Side-chain changes in a minibinder against a Magnetospirillum STAS domain

The target was a STAS domain-containing protein from Magnetospirillum.

Target sequence: MDGGIVICLTGRVDYAAVGSFTSIIETAQELSPKRLLVDMTQVSGIDSVGFGLMIMLREALPTAQIVLSGAEGVAKRLLGLFDASSLFEIRE

Starting binder sequence: SKEKKKRRKYVLSLILEVFIALTKLIKASAKGDKEKFEKLRKRIDELIDALEANEDVSESFKVVFKRVREYIKELEEQI

Computed backbone of the complex, before any changes:
């Protein structure tokens, strides 16, 4: 049960978030969870760099189940554009 | 191991570079800047080729990289 962690993203996920997101990735790697829930309900925007950060997270934790939850608007459309469901479990 | 971590970190940096270049390419497309668009497309192709040749890169990324290349082709048709 406690093999999982939750990350709550807020605000824009773009180039400005590279530093903080990289720290999140490093922490997640140290914890080595079997399951990671990324809560995107409070994400106000995302661009291609932000998607790249999500891809980096996927690659950094190759055996973890990664769930992306609550993406709406632009974020939801971006995930669809690049077939993110092939890498993540997408949850509404 | 420390060597595995170094290779993984390198892979992550290439992934980031792909999407930084893609953001710039989208802007070049919007401006109709064909010369910059082509330069960035070639860079993205080189980065993706390197990632796909790397044994440490998960097979599942091939789907995403294929979509990136398809999207770039769609943008090229509009420019």
């Amino acid at each position: 049960m406690d093999g999982g962690i939750v990350i709550c993203l807020t605000g824009r996920v773009d180039y400005a978030a590279v530093g903080s997101f990289t720290s999140i990735i490093e922490t997640a790697q140290e914890l080595s969870p079997k399951r990671l829930l990324v809560d995107m309900t409070q994400v106000s925007g995302i661009d291609s760099v932000g998607f790249g950060l999500m891809i980096m997270l996927r690659e950094a934790l190759p055996t973890a189940q990664i769930v992306l939850s609550g993406a709406e608007g632009v974020a939801k459309r971006l995930l669809g554009l690049f077939d993110a469901s092939s890498l993540f479990e997408i949850r509404e | 191991s420390k060597e595995k971590k170094k290779r993984r970190k390198y892979v992550l940096s290439l992934i980031l570079e792909v999407f930084i270049a893609l953001t710039k390419l989208i802007k070049a497309s919007a401006k109709g800047d064909k010369e910059k668009f082509e330069k960035l497309r070639k860079r993205i192709d080189e980065l993706i080729d390197a990632l796909e040749a790397n044994e440490d890169v998960s097979e599942s990324f091939k789907v995403v990289f294929k979509r990136v290349r398809e999207y770039i082709k769609e943008l090229e048709e509009q420019i």

All structures and effects on binding described here were computed, and none was tested by experiment.

The first variant changed the binder's isoleucine 15 to phenylalanine and isoleucine 20 to methionine. In the binder's first helix, Ile15 had rested against target Ile55, Met56 and Glu59, and Ile20 against target Tyr15. The pair rendered the binder far less potent in the prediction, and the starting design remained the current lead. No reliable binding arrangement emerged. A rigid ring may have crowded position 15, but neither mutation was tried alone.

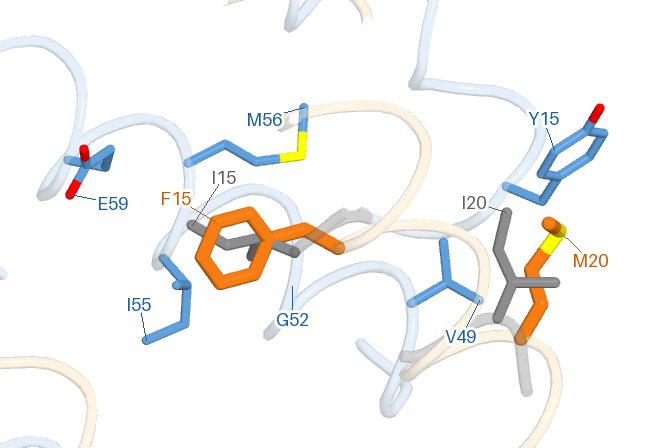
Isoleucine 15 to phenylalanine and isoleucine 20 to methionine near target Tyr15, Ile55, Met56 and Glu59, with old side chains gray, new ones orange and target residues blue. Dashes in these pictures mark polar contacts in a single prediction; only those that persist from model to model count as bonds in the text.

The next variant changed arginine 8 to phenylalanine and valine 57 to leucine. Binder Arg8 had grazed target Gln29, Glu59 and Pro62, while Val57, in a binder loop, had only brushed Glu59. Carrying both, the modeled complex appeared less stable than the current lead, and they were dropped. Binder Phe8 lay against target Glu59 and Ala60, and Leu57 stayed peripheral. Removing a positive charge beside a glutamate was a plausible cost.

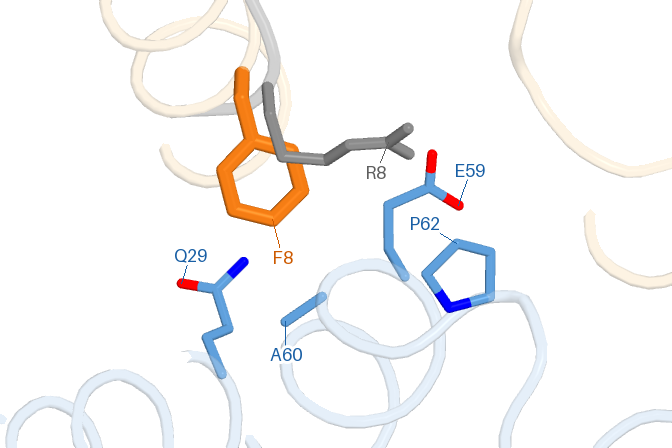
Arginine 8 to phenylalanine, with target Gln29, Glu59, Ala60 and Pro62.

The binder was then changed by serine 58 to threonine, phenylalanine 61 to tryptophan and valine 64 to phenylalanine. Its loop residue Ser58 had hydrogen-bonded to target Glu59. From its third helix, Phe61 had touched target Ile55, Arg58, Glu59 and Leu87, and Val64 target Phe51, Ile55 and Leu87. Severe impairment of predicted binding followed, and the set was discarded. The binder could not be placed with confidence, perhaps because two enlarged side chains on neighboring turns overfilled the same hydrophobic patch.

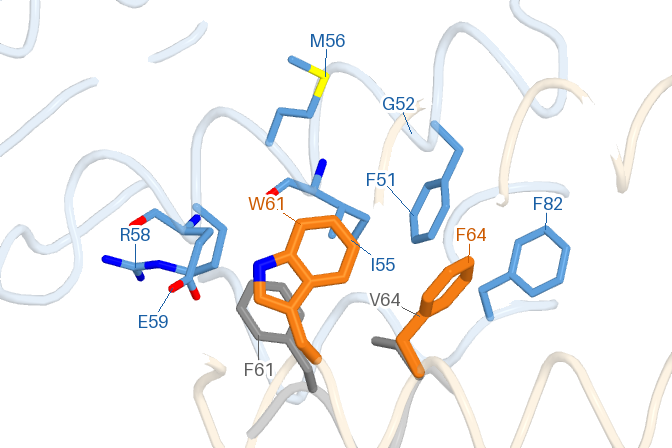
Phenylalanine 61 to tryptophan and valine 64 to phenylalanine, laid onto the earlier pose, with target Phe51, Ile55, Arg58 and Glu59.

Isoleucine 20 to histidine altered the binder residue lying against target Tyr15. It rendered the binder more potent in the prediction, and this variant became the current lead. Binder His20 kept Tyr15 and also reached target Val49, while binder Arg8 gained a hydrogen bond to the backbone of target Ala60. The flat ring may have spanned this surface better, though the distant change could also have contributed.

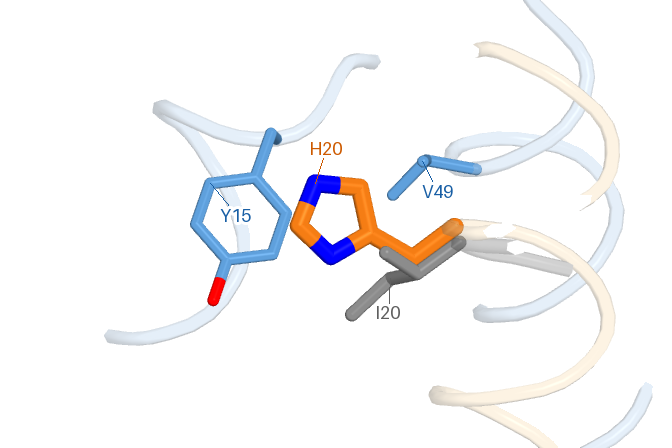
Isoleucine 20 to histidine, with target Tyr15 and Val49.

Isoleucine 26 to tyrosine replaced a first-helix residue that only skimmed target Ser48. With it, the modeled complex appeared far less stable than the current lead, so Ile26 stayed. The tyrosine found no lasting partner on the target, and binder Val64 lost target Phe51. These small changes hardly explained so large a drop.

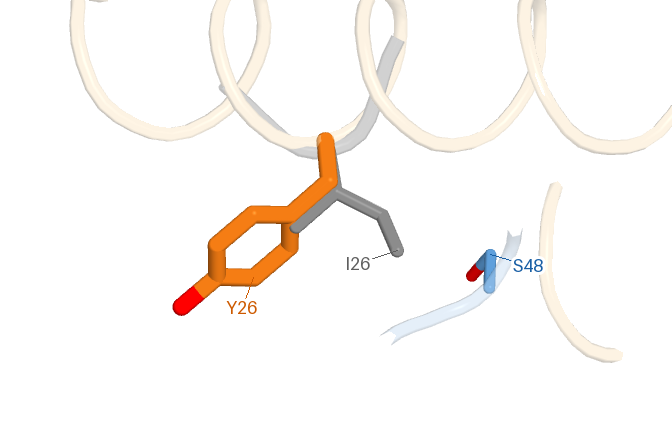
Isoleucine 26 to tyrosine, with target Ser48.

Valine 11 to threonine was combined with threonine 23 to glutamine. Binder Val11 had touched target Glu59, and binder Thr23 had hydrogen-bonded to the backbone of target Val49. Predicted binding was enhanced, and both mutations entered the current lead. Binder Thr11 still touched Glu59, while Gln23 lay along target Asp47 and Val49 and hydrogen-bonded with target Ser48. The backbone of binder Phe19 also bonded to Ser48. Glutamine's longer reach and its amide, both donor and acceptor, probably suited this polar spot, although the two mutations were never separated.

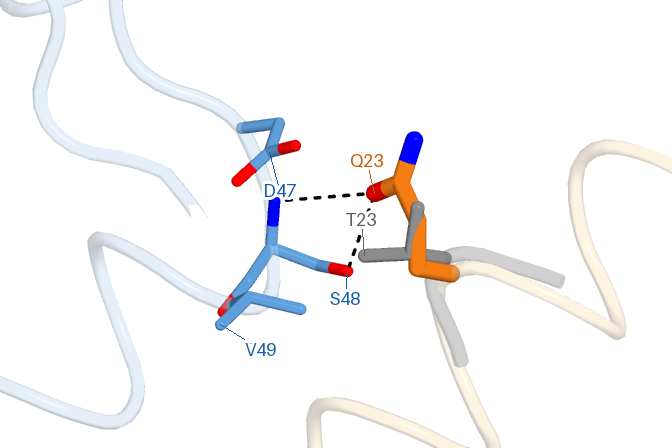
Threonine 23 to glutamine, with target Asp47, Ser48 and Val49.

Phenylalanine 61 to tyrosine added a hydroxyl to the binder ring that met target Ile55, Arg58, Glu59 and Leu87. The mutation made the binder more potent in the prediction and was carried forward. Binder Tyr61 gave up Arg58 but kept the others and hydrogen-bonded to Glu59, which also formed a salt bridge with binder Arg8. Tyrosine likely fitted because its ring covered hydrophobic surface while its tip satisfied a neighboring carboxylate.

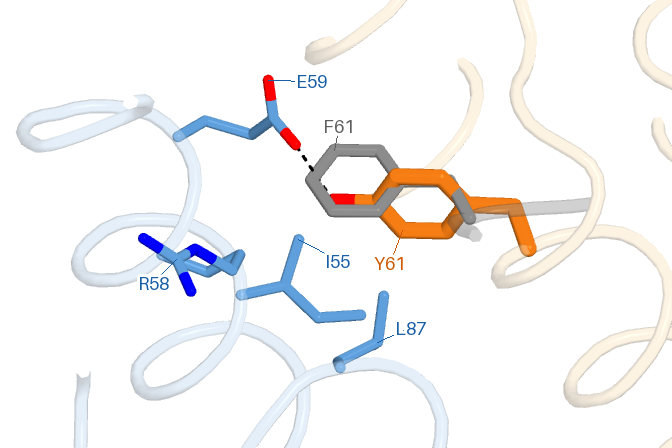
Phenylalanine 61 to tyrosine, with target Ile55, Arg58, Glu59 and Leu87.

Another variant changed phenylalanine 19 to tyrosine, leucine 22 to phenylalanine and arginine 67 to aspartate. Binder Phe19 had contacted target Ser48, Phe51, Ile55 and Phe82, and binder Leu22 target Ser48 and Phe82. Binder Arg67 had lain along target Leu81 and Phe82 and formed a salt bridge with target Asp83. The modeled complex appeared far less stable than the current lead, and the variant was dropped. The binder docked differently, with its Tyr19 among target Val18, Val49, Gly52, Leu53 and Met56, its Phe22 at target Tyr15, and its Asp67 bonded to target Ser48. A hydroxyl in a hydrophobic site and an acid facing Asp83 could each have disfavored the original arrangement.

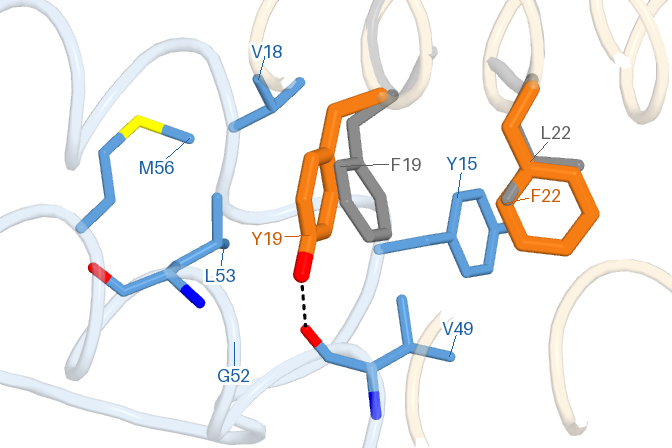
Phenylalanine 19 to tyrosine and leucine 22 to phenylalanine, the old binder laid onto the new pose, with target Tyr15, Val18, Val49, Gly52, Leu53 and Met56.

The binder was next changed by arginine 8 to phenylalanine, tyrosine 61 to histidine and tyrosine 71 to leucine. Its Arg8 and Tyr61 had both bonded to target Glu59, and its Tyr71, further along the third helix, had covered target Leu81 and Phe82. Predicted binding was greatly impaired, and none was kept. Binder Phe8 touched target Glu59 and Ala60 without a salt bridge, while the smaller His61 and Leu71 scarcely reached the target. Polar bonds and hydrophobic cover were lost together, so no single mutation could be blamed.

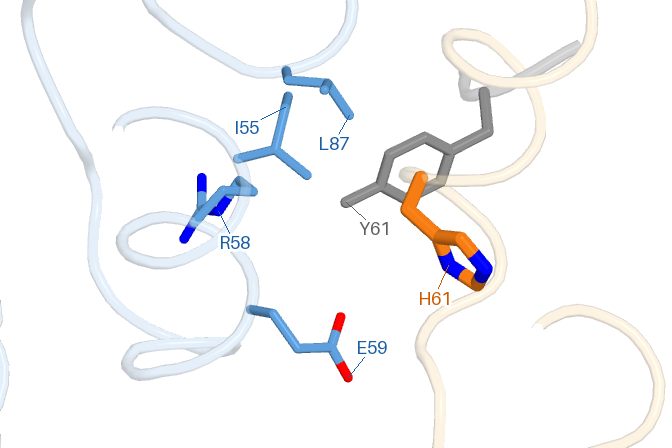
Tyrosine 61 to histidine, with target Ile55, Arg58, Glu59 and Leu87.

Leucine 12 to phenylalanine, serine 60 to glycine and arginine 67 to glutamate came together. Binder Leu12 had touched target Glu59, binder Ser60 had hydrogen-bonded with target Ser86, and binder Arg67 had paired with target Asp83. The trio rendered the binder much less potent in the prediction and was set aside. No trustworthy complex was obtained. An acid again faced Asp83, suggesting repulsion, though glycine might also have loosened the third helix.

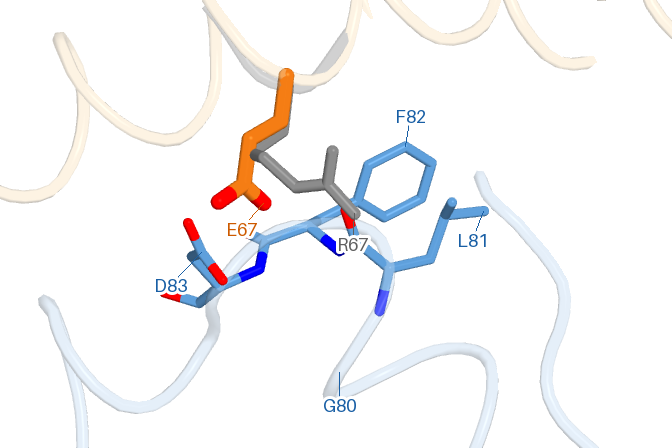
Arginine 67 to glutamate, laid onto the earlier pose, with target Gly80, Leu81, Phe82 and Asp83.

Leucine 12 to isoleucine reshaped a binder side chain beside target Glu59 without changing its size. Carrying it, the modeled complex appeared less stable than the current lead, and leucine was retained. Binder Ile12 still touched Glu59, so the contacts offered no explanation. Branching close to the backbone may have suited the helix less well.

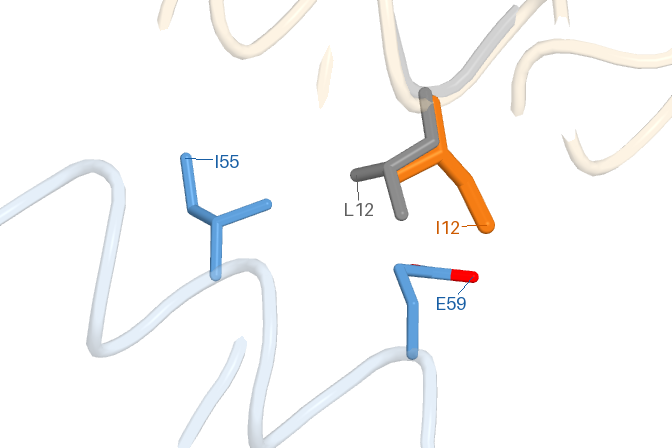
Leucine 12 to isoleucine, with target Ile55 and Glu59.

Arginine 8 to tyrosine was paired with tyrosine 71 to glutamine. Binder Arg8 had formed the salt bridge to target Glu59, and binder Tyr71 had lain over target Leu81 and Phe82. A large impairment of predicted binding followed, and both were dropped. Binder Tyr8 hydrogen-bonded to target Gln29 and the backbone of target Ala60, but binder Gln71 only grazed Leu81 and Phe82. The new bonds apparently could not repay the lost charge pair and aromatic cover.

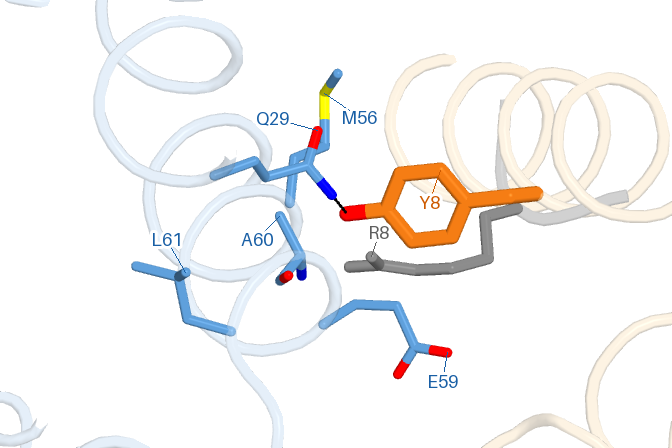
Arginine 8 to tyrosine, the old binder laid onto the new pose, with target Gln29, Glu59 and Ala60.

Valine 68 to asparagine altered a third-helix residue resting on target Phe82. It rendered the binder far less potent in the prediction, so valine stayed. No dependable placement was found. Burying an amide against a phenyl ring would likely have cost it its bonds to water with little in return.

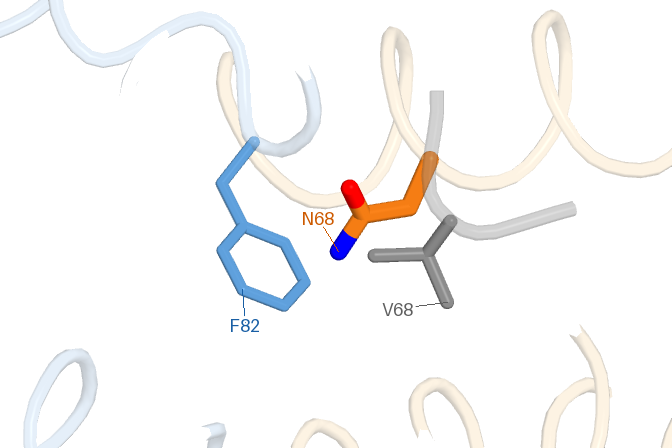
Valine 68 to asparagine, with target Phe82.

Valine 64 to alanine shortened a binder side chain that touched target Leu87. The modeled complex appeared much less stable than the current lead, and the mutation was not adopted. Binder Ala64 only faintly met target Phe51 and Ile55, and binder Arg8 lost its salt bridge. Alanine probably left a hollow in the hydrophobic contact.

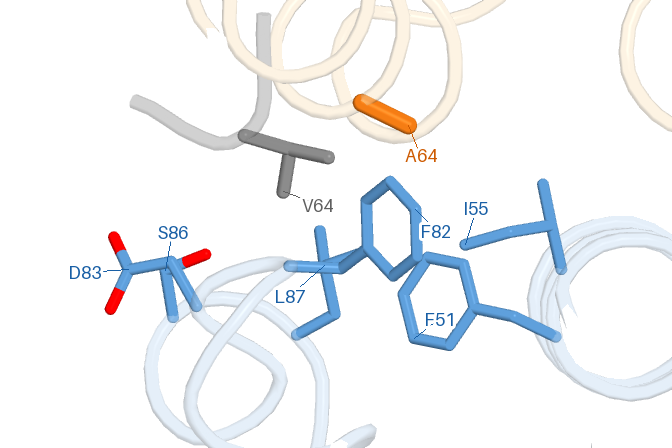
Valine 64 to alanine, with target Phe51, Ile55, Phe82 and Leu87.

The binder was changed by leucine 16 to phenylalanine, leucine 22 to asparagine and serine 60 to arginine. Its Leu16 had touched target Gly52 and Met56, its Leu22 target Ser48 and Phe82, and its Ser60 target Ser86. Predicted binding was enhanced, and all three joined the current lead. Binder Phe16 spread over target Val49, Gly52, Leu53 and Met56, and binder Asn22 hydrogen-bonded to target Ser48. Binder Arg60 reached target Leu87 and formed a salt bridge with target Glu59, despite the like charge of target Arg58 nearby. Having no side chain, Gly52 plausibly left room for a ring, but the gain belonged to the set as a whole.

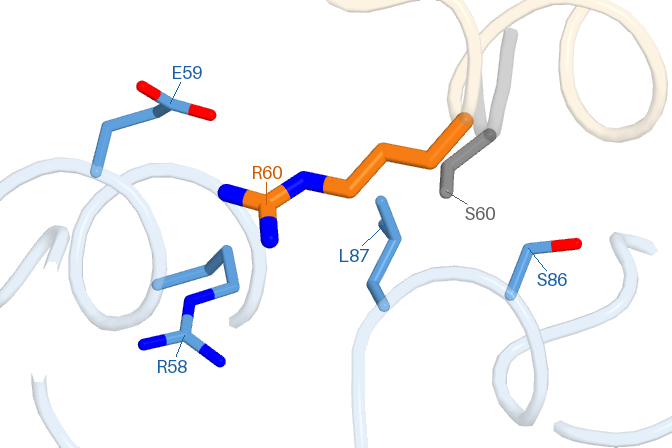
Serine 60 to arginine, with target Arg58, Glu59, Ser86 and Leu87.

Histidine 20 to isoleucine restored the original binder residue where histidine by then only brushed target Tyr15 and Val49. It rendered the binder about equally potent in the prediction, and the current lead kept histidine. Binder Ile20 merely grazed Val49. The earlier advantage of histidine seemed to have depended on surroundings that had since changed.

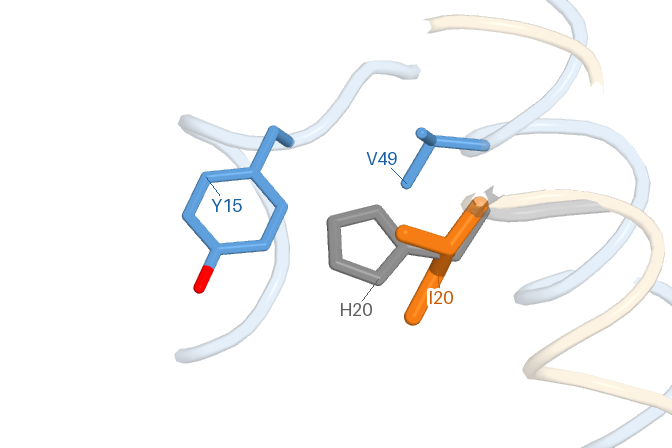
Histidine 20 to isoleucine, with target Tyr15 and Val49.

Phenylalanine 19 to leucine was combined with tyrosine 71 to phenylalanine. The binder's Phe19 had sat among target Phe51, Gly52, Ile55 and Phe82, and its Tyr71 against target Leu81 and Phe82. Carrying both, the modeled complex appeared far less stable than the current lead, and they were discarded. Binder Leu19 no longer reached Ile55 or Phe82, binder Phe71 kept only Leu81, and binder Arg67 lost its salt bridge. Uncovering target Phe82 from two sides was a likely cause.

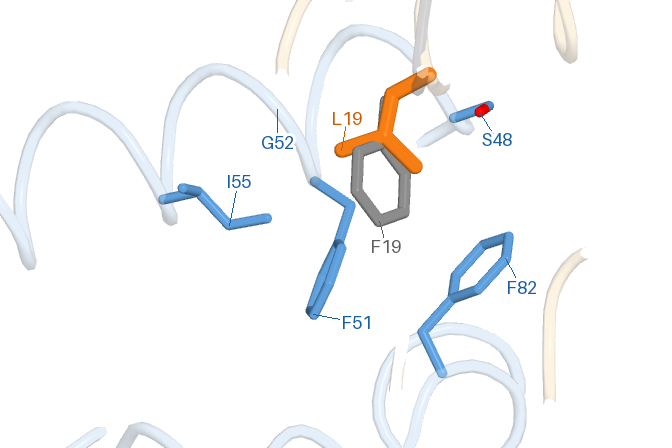
Phenylalanine 19 to leucine, with target Ser48, Phe51, Gly52, Ile55 and Phe82.

The best design overall therefore carried Thr11, Phe16, His20, Asn22, Gln23, Arg60 and Tyr61. It was predicted to bind far better than the starting design, with a confidently modeled interface.

Final binder sequence: SKEKKKRRKYTLSLIFEVFHANQKLIKASAKGDKEKFEKLRKRIDELIDALEANEDVSERYKVVFKRVREYIKELEEQI

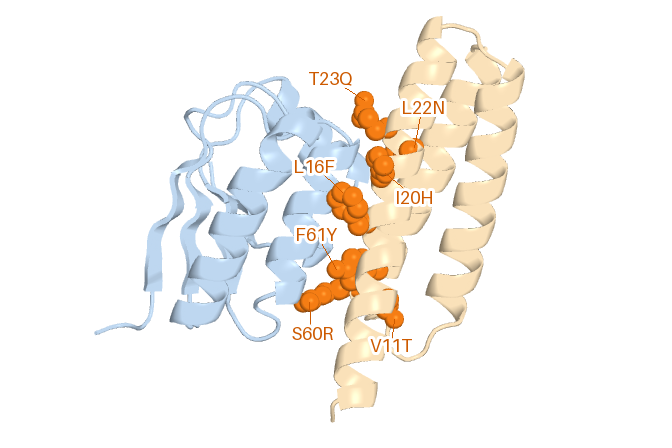
The whole final complex, with the target pale blue, the binder pale orange and the side chains that differ from the start as orange spheres.

The predictions favored a closely fitted hydrophobic center, supplied by the binder's first and third helices. Binder Phe16 and Phe19 covered the target helix around Gly52, with Leu12 and Ile15 alongside at target Met56 and Ile55. Binder Val64 met target Leu87, and binder Val68 and Tyr71 covered target Phe82. Around this center, the favored partners were polar: binder Asn22 and Gln23 for target Ser48, binder Arg8, Arg60 and Tyr61 for target Glu59, and binder Arg67 for target Asp83. Binder position 20 ultimately tolerated histidine or isoleucine.

On the evidence of single mutations, the predictions argued against alanine at binder position 64, asparagine at 68, tyrosine at 26 and, less strongly, isoleucine at 12. Combined mutations suggested, with less certainty, avoiding acids at 67, loss of the charge at 8, bulkier rings at 15, 61 and 64, and replacement of Phe19 or Tyr71.